How can a small protein cover a surface where greasy side chains lie among charged and polar ones? Burying hydrocarbon is favorable, but a polar group stripped of water needs a new partner. This is the problem posed by a largely helical site on a DUF6673 domain-containing protein from Cellulosilyticum, the target of a 75-residue minibinder.

Target sequence, possibly one domain of the protein: MIKVNDVELNFDVMDAVQLENYEAALLKVKNTNPAKGLSASGRIKEQCNVVKTFFDEACGAGTAEALFGDSYNYRTHYEAFESFINMISEETKKEQKAMDERVAKYTLNRAQRRAK

Starting binder: MKKELFKEFLKLVKKNPKGSKKGLEELYKWLKKNNISPAEVELFIIQAKLFFAVFDVDISEFLNLFYEYYKEEEQ

Structure prediction before any mutation:
């Protein structure tokens, strides 16, 4: 269970559908280009909306409202985004590390037979 | 430690906003020296786009050039 801003997000990196939604939402953030000519407040609002859309797409409708309400504070939105993607990254690393350790164990056993 | 690595990533990106070959090579070598995985590189790029967008700093050209450079070097 992942918590962001004291909100429990029901997200499981081993669930194929949830992970697919997360990956698609991340890709949209990656492909978003900032609008030109916006004021400082306009840029903040635009980026907060990018984050709100990300969370609703990755975790389901209503997620951004639960996390942020009607706030457009850049710091809270950026920190929530950073926190979430880092938590997912760490969970993914744990699963990859477990798999890599299994592969290394098989490779070591094969190398030991050849040497001996 | 991840926040410190990301701060240094931002400094390197901002240092060469036009994407000179020397700047791209410097960033790539730094990423490899610090064992930043391909998945982590992608997240750094996404976070940098979000971060710089509020400050009216156009780094889109650099990030696009770097991502293409990165993919070629990883082949």
């Amino acid at each position: 269970m992942i918590k962001v801003n004291d909100v429990e997000l029901n997200f499981d990196v081993m669930d194929a559908v949830q992970l697919e939604n997360y990956e698609a939402a991340l890709l949209k953030v990656k492909n978003t280009n900032p609008a030109k000519g916006l004021s400082a407040s306009g840029r903040i609002k635009e980026q907060c909306n990018v984050v709100k859309t990300f969370f609703d797409e990755a975790c389901g409708a209503g997620t951004a409202e639960a996390l942020f309400g009607d706030s457009y504070n850049y710091r809270t939105h950026y920190e929530a985004f950073e926190s979430f993607i880092n938590m997912i990254s760490e969970e993914t690393k744990k699963e990859q590390k477990a798999m890599d350790e299994r592969v290394a164990k098989y490779t070591l056993n094969r190398a030991q037979r050849r040497a001996k | 430690m991840k926040k410190e690595l990301f701060k240094e990533f931002l400094k390197l990106v901002k240092k060469n906003p036009k994407g000179s070959k020397k700047g791209l090579e410097e960033l790539y070598k730094w990423l490899k020296k610090n064992n930043i995985s391909p998945a982590e590189v992608e997240l750094f790029i996404i976070q940098a786009k979000l971060f710089f967008a509020v400050f009216d700093v156009d780094i889109s050209e650099f990030l696009n050039l770097f991502y293409e450079y990165y993919k070629e070097e990883e082949q």

All structures here are computed, and every outcome is inferred from them without measurement. Each step mutates the parent sequence, meaning the best design so far, and is compared with it.

## Step 1: Positions 2, 42, 50 and 51

What happens when the binder takes Lys2 to Asp, Glu42 to Leu, Leu50 to Lys and Phe51 to Met together?

Prediction: The variant scores far below the parent sequence and has no reliable pose. In the starting binder, Leu50 on helix 3 nestles against the target's Gln47, Val51, Tyr78 and Phe81, while Glu42 forms a salt bridge with target Lys30. Binder Phe51 only grazes the site, and Lys2 lies near the like charge of target Lys93. Placing lysine among mostly nonpolar neighbors may be costly, but no mutation is isolated.

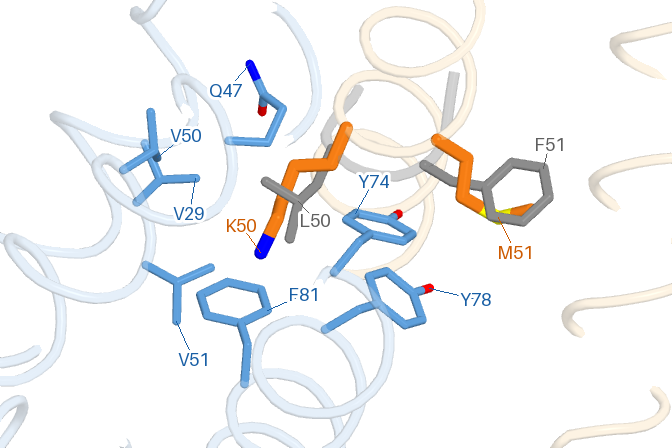
Leu50 to Lys and Phe51 to Met are overlaid on the earlier pose, with old side chains gray, new ones orange and target residues, including Val51, Tyr78 and Phe81, blue. In every panel, a dashed line is a polar contact in that particular model; some don't hold up in repeat predictions, and the text doesn't count them.

## Step 2: Two phenylalanines

How does the binder respond to Leu43 to Phe plus Leu50 to Phe?

Prediction: The pair is predicted to destabilize the complex. Binder Leu43 ordinarily rests on target Ile85, and Leu50 lies against the target's aromatic rings. Both replacements remain hydrophobic, so bulk or shape is a likely problem, though the variant's placement is too uncertain to show where.

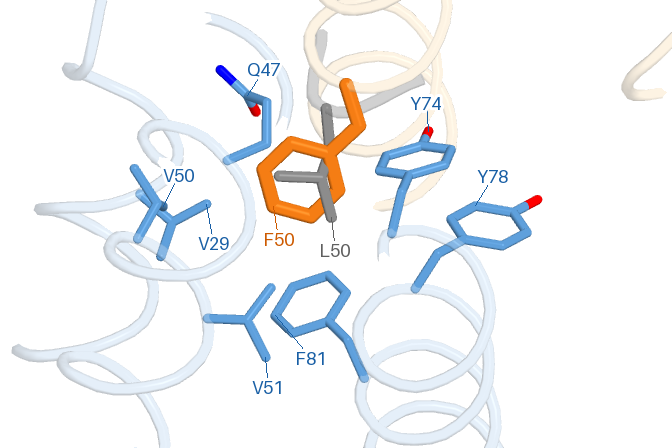
Leu50 to Phe is shown with target Val29, Val51, Tyr78 and Phe81.

## Step 3: Aspartate at 46

What follows from Ile46 to Asp alone?

Prediction: Predicted affinity is much lower, and no dependable pose emerges. Binder Ile46 contacts the target's Leu26, Val29, Lys30 and Phe81. Aspartate could in principle pair with that lysine, but the result suggests that this patch needs hydrocarbon and cannot repay the cost of dehydrating a carboxylate.

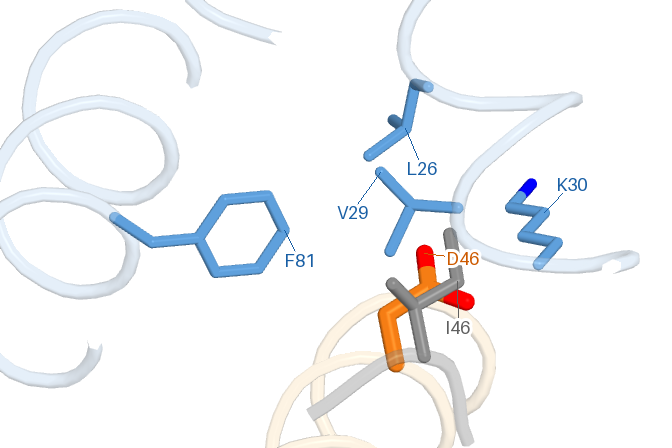
Ile46 to Asp appears beside target Leu26, Val29, Lys30 and Phe81.

## Step 4: Charges on helix 3

Where do Glu42 to Gln and Lys49 to Glu leave the design?

Prediction: It is inferior by the score and cannot be placed with confidence. Both original residues engage target Lys30, Glu42 through a salt bridge and Lys49 through a hydrogen bond to its backbone. Glutamine lacks the charge for the former, and glutamate cannot donate the latter. Either loss could matter.

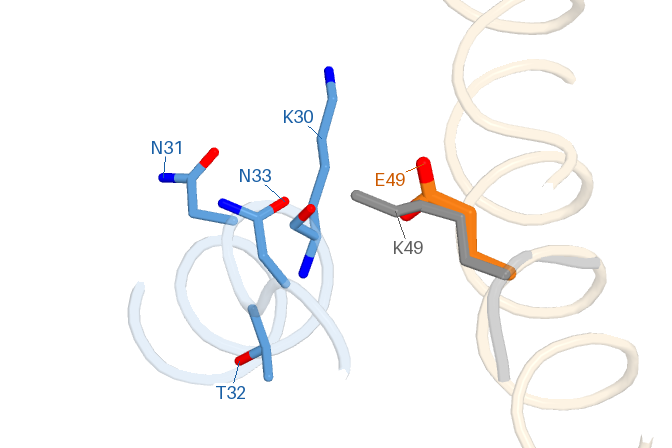
Lys49 to Glu is drawn with target Lys30, Asn31, Thr32 and Asn33.

## Step 5: Alanine and isoleucine

What is the effect of Glu42 to Ala with Leu43 to Ile?

Prediction: The score is about level, so the starting binder remains the parent sequence. Binder Ile43 still meets target Ile85, while Ala42 gives up the salt bridge and has no lasting partner. That bridge therefore looks dispensable, although contacts shift elsewhere and may compensate. By inference, Lys49 to Glu is the likelier culprit in step 4.

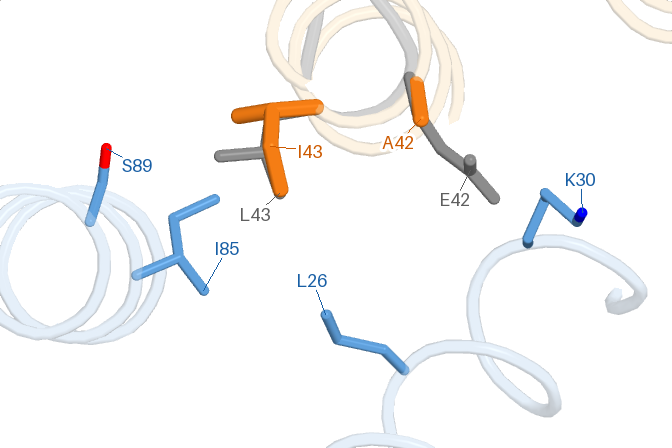
Glu42 to Ala and Leu43 to Ile are shown near target Leu26, Lys30, Ile85 and Ser89.

## Step 6: Proline at 57

How does Val57 to Pro, in binder helix 4, fare?

Prediction: This mutation is predicted to strengthen binding greatly and is carried forward. Valine has no consistent target contact, whereas proline sits against target Pro34. Binder Lys49 gains a hydrogen bond to target Asn33, and binder Glu42 and Val54 add packing against target Lys30 and Arg43, respectively. Binder Leu43, Ala53 and Asp56 lose contacts. Proline restricts the backbone, so it may help by setting the local geometry as well as by supplying a nonpolar ring.

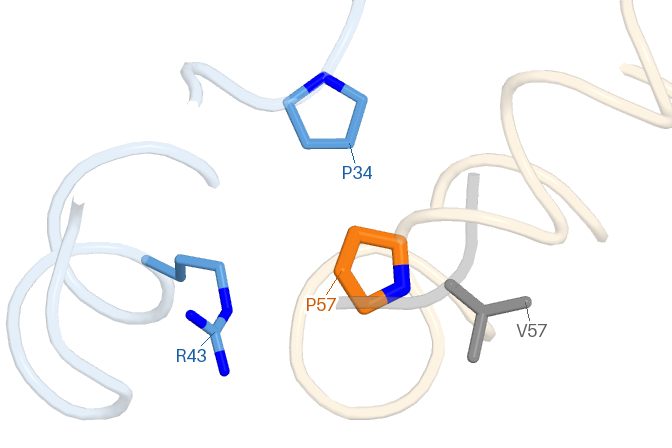
Val57 to Pro is pictured with target Pro34 and Arg43.

## Step 7: Positions 42 and 54

What comes of combining Glu42 to Phe with Val54 to Pro?

Prediction: The variant scores above the parent sequence and replaces it. Binder Phe42 trades the salt bridge for a broader footing on target Leu26, Leu27 and Lys30, whose long hydrocarbon stem can also support a ring. Binder Pro54 keeps valine's contacts with target Arg43, Ile44, Gln47 and Tyr74, and binder Phe55 now reaches target Ile44. Added nonpolar burial is a plausible explanation, but the credit belongs to the pair.

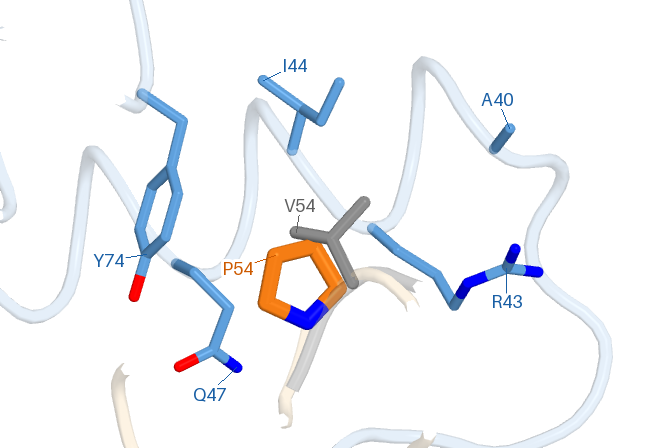
Val54 to Pro is shown among target Arg43, Ile44, Gln47 and Tyr74.

## Step 8: Leucine on helix 2

Does Lys21 to Leu change the outcome?

Prediction: Predicted affinity is essentially unchanged, and the mutation is not kept. Neither side chain holds a contact with the target, so the extra hydrocarbon apparently has nothing at the interface to cover.

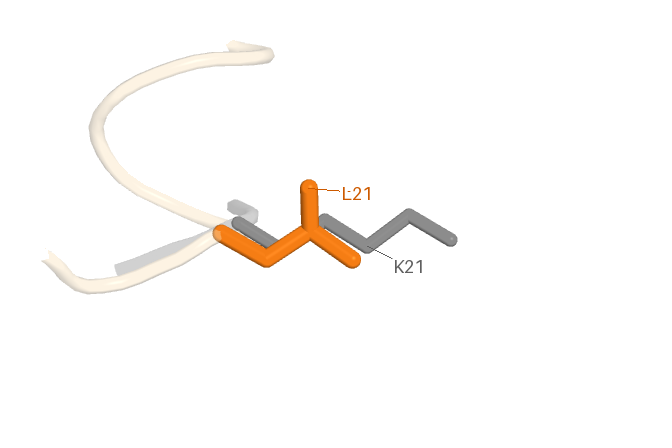
Lys21 to Leu is shown with no target residue near enough to draw.

## Step 9: Helices 3 and 4

What results from Ile46 to Tyr, Pro54 to Trp, Asn64 to Ser and Tyr67 to Trp?

Prediction: Together they are predicted to destabilize the complex severely, leaving no trustworthy pose. Binder Ile46 and Pro54 already fit against the target, and large rings may crowd their neighbors. On helix 4, Asn64's hydrogen bond to target Asn33 and Tyr67's contact with target Lys30 are also at risk. These possible causes cannot be separated.

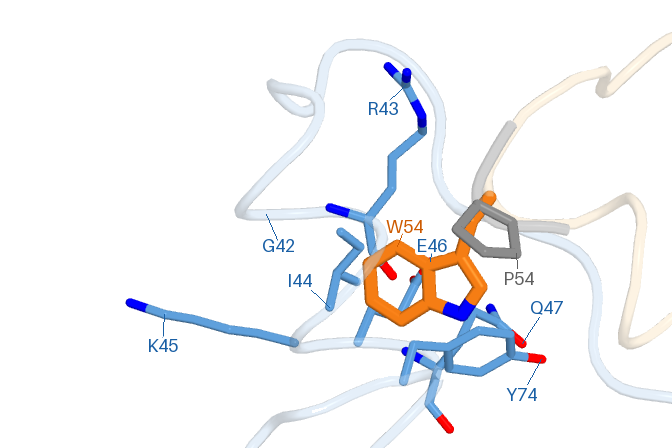
Pro54 to Trp is overlaid on the earlier pose beside target Arg43, Ile44, Gln47 and Tyr74.

## Step 10: Positions 19, 39, 46 and 47

How do Gly19 to Lys, Ala39 to Lys, Ile46 to Val and Gln47 to Ala affect the binder?

Prediction: The result is superior by the score, and all four mutations are retained. Neither lysine has a steady target partner. Binder Val46 loses target Leu26 but keeps Val29, Lys30 and Phe81, consistent with this patch accepting a compact aliphatic group. Binder position 47 exchanges packing on target Ile85 for a backbone hydrogen bond to target Tyr78. Binder Met1 now covers that isoleucine, and Lys49 leans on target Lys30. Which mutation drives the gain is unresolved.

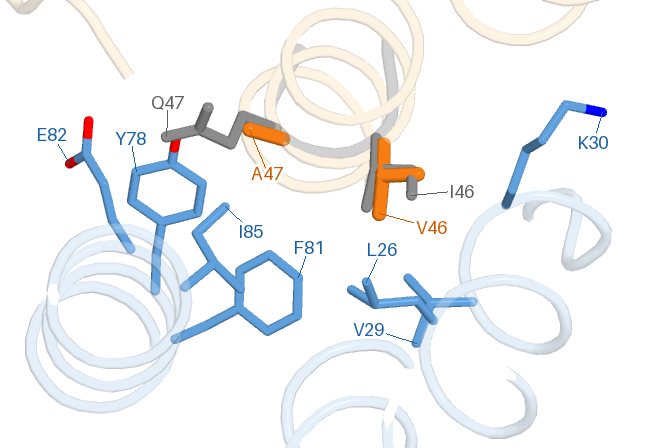
Ile46 to Val and Gln47 to Ala appear with target Val29, Lys30, Tyr78, Phe81 and Ile85.

## Step 11: Tyrosine and isoleucine

What do Phe42 to Tyr and Leu43 to Ile do?

Prediction: They score roughly even with the parent sequence, which stays. Binder Tyr42 covers target Leu26, Leu27 and Lys30 just as phenylalanine does, and binder position 43 only brushes the target with either residue. The added hydroxyl and altered branching seem tolerated.

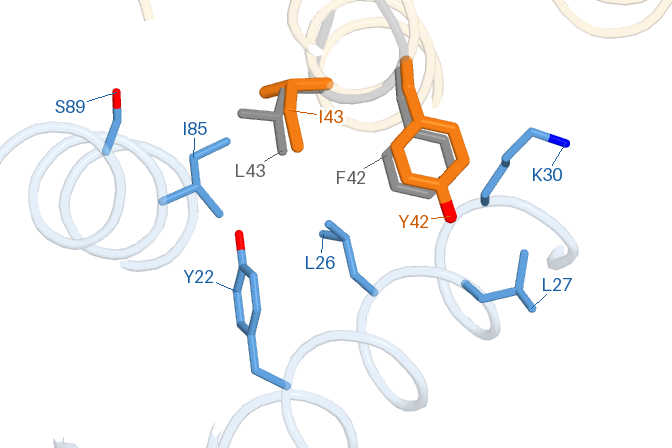
Phe42 to Tyr and Leu43 to Ile are drawn with target Tyr22, Leu26, Leu27, Lys30 and Ile85.

## Step 12: Charge at 71

What happens with Lys71 to Glu on binder helix 4?

Prediction: Predicted affinity is higher, and this variant becomes the parent sequence. Neither residue makes a steady target contact. Elsewhere, binder Leu43 settles against target Leu26 and Ile85, and binder Leu50 reaches target Val50, while backbone hydrogen bonds from binder Ala47 and Leu50 disappear. The effect may be indirect, perhaps electrostatic, but contacts at position 71 do not explain it.

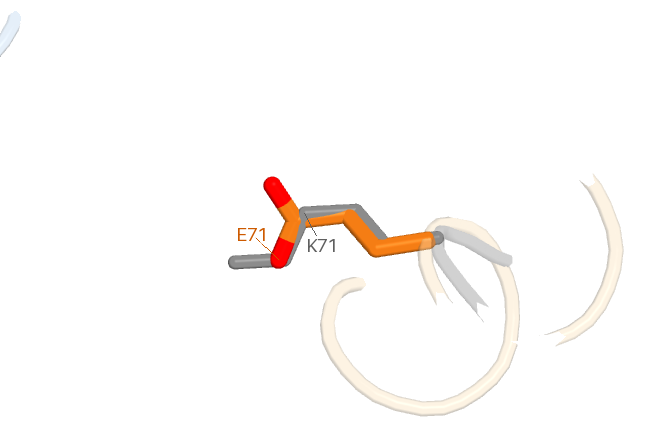
Lys71 to Glu is pictured with no target residue within drawing range.

## Step 13: Valine at 50

How does the binder fare with Leu50 to Val?

Prediction: The mutation is predicted to weaken binding sharply. Leucine spans the target's Val29, Val50, Val51, Tyr78 and Phe81. Valine, one carbon smaller, retains the aromatic partners but loses the target valines, and binder Leu43 also loses its packing. A new backbone hydrogen bond to target Tyr74 evidently does not compensate. This single mutation suggests that position 50 needs reach as well as hydrophobicity.

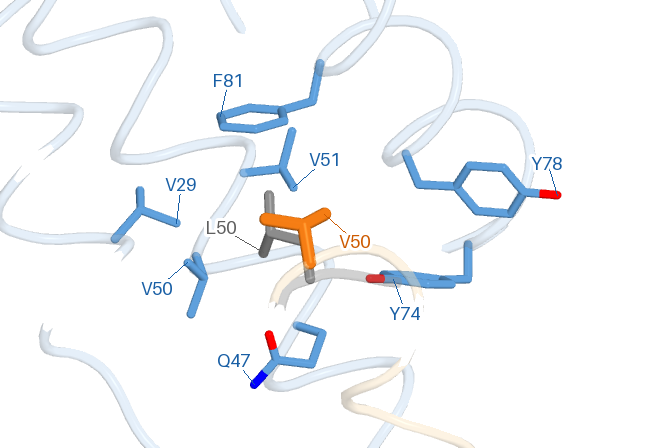
Binder Leu50 to Val is shown with the target's Val29, Val50, Val51, Tyr78 and Phe81.

## Step 14: Positions 1 and 50

What is the result of Met1 to Tyr with Leu50 to Arg?

Prediction: The pair scores below the parent sequence. Binder Arg50 keeps much of leucine's packing, though not target Val51, and forms hydrogen bonds to target Gln47 and the backbone of target Val29 and Thr32. Binder Tyr1 engages target Glu82 and Asn86 but loses Ile85, and packing by binder Leu43 and Val46 diminishes. Arginine's long stem may partly imitate leucine, while its hydrogen bonds may not repay the burial of a charge. The tyrosine's share is unknown.

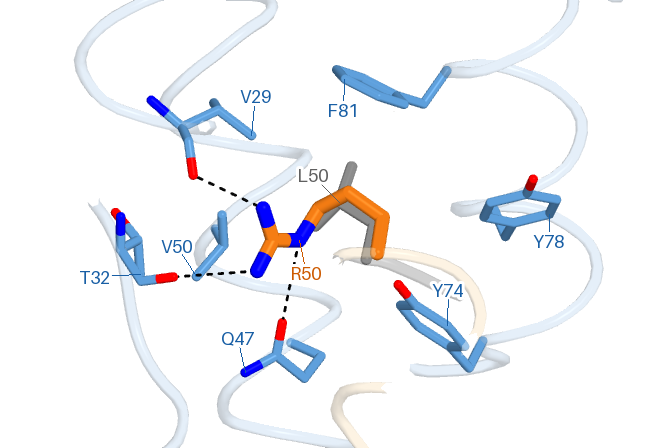
Leu50 to Arg appears among target Val29, Thr32, Gln47, Tyr78 and Phe81.

## Step 15: Positions 1, 6, 45 and 55

Where do Met1 to Gln, Phe6 to Glu, Ile45 to Gln and Phe55 to Tyr lead?

Prediction: The variant is far inferior by the score, and its pose is uncertain. In the parent sequence, Met1 covers target Ile85, and Phe55 meets target Ile44 and Tyr74. Binder Phe6 and Ile45 scarcely reach the target and may instead support the binder's fold. Making all four more polar could disturb the interface, the fold or both.

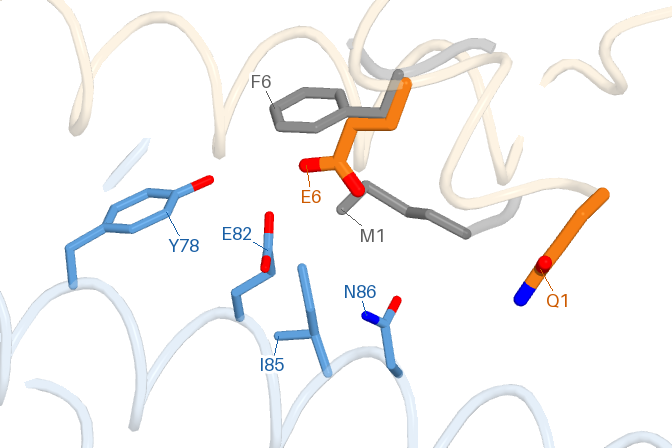
Met1 to Gln and Phe6 to Glu are overlaid on the earlier pose near target Tyr78, Glu82, Ile85 and Asn86.

## Step 16: Positions 6 and 50

What follows from Phe6 to Thr with Leu50 to Tyr?

Prediction: Predicted affinity is far lower, with no convincing pose. Tyrosine may be too bulky or polar for the valine-lined pocket that binder Leu50 fills, and threonine may deprive binder helix 1 of internal packing. Neither explanation is tested alone.

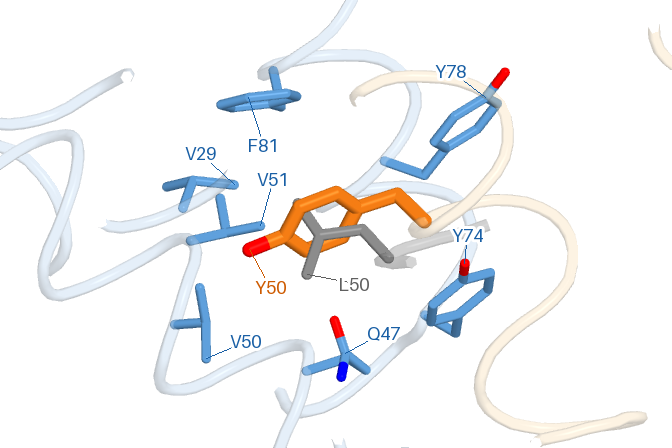
Leu50 to Tyr is shown with target Val29, Val50, Val51, Tyr78 and Phe81.

## What the target wants

The best design is the one from step 12, which scores far above the start. It carries Gly19 to Lys, Ala39 to Lys, Glu42 to Phe, Ile46 to Val, Gln47 to Ala, Val54 to Pro, Val57 to Pro and Lys71 to Glu, and its interface is predicted with confidence.

Final binder: MKKELFKEFLKLVKKNPKKSKKGLEELYKWLKKNNISPKEVFLFIVAAKLFFAPFDPDISEFLNLFYEYYEEEEQ

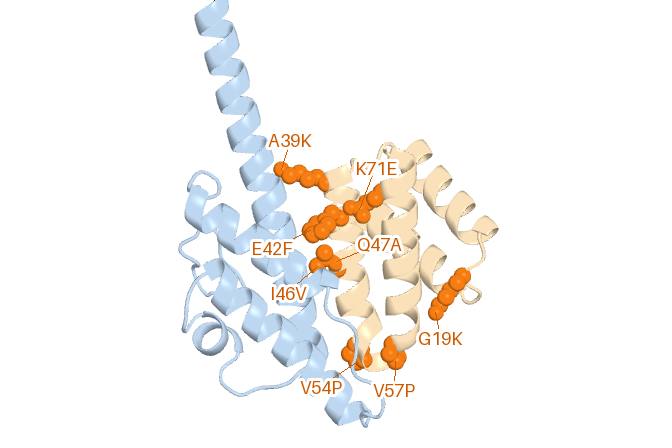
The whole final complex is shown with the target pale blue, the binder pale orange and side chains that differ from the start as orange spheres.

The predictions favor a closely fitted nonpolar face on binder helix 3. At its center is Leu50, which reaches the target's Val29, Val50 and Val51 while lying against Tyr78 and Phe81; every variant that replaces it scores lower. Binder position 46 suits valine or isoleucine, position 43 leucine or isoleucine, and position 42 an aromatic ring over target Leu26, Leu27 and Lys30. Binder Pro54 and Phe55 extend this face to target Ile44 and Tyr74.

Along the target's loop, the predictions favor binder Pro57 against target Pro34, the clearest gain from a single mutation. Polar side chains complete this edge: binder Lys49, Ser60 and Asn64 form hydrogen bonds with target Asn33, and Lys49 also bonds to the target backbone. Glutamate is favored over lysine at binder position 71, for reasons that remain unclear.

The predictions argue most directly against aspartate at binder position 46 and against shortening Leu50. Combined mutations also counsel caution with charges or aromatic rings at 50, large rings at 46 and 54, charge reversal at 49 and polar replacements for Phe6.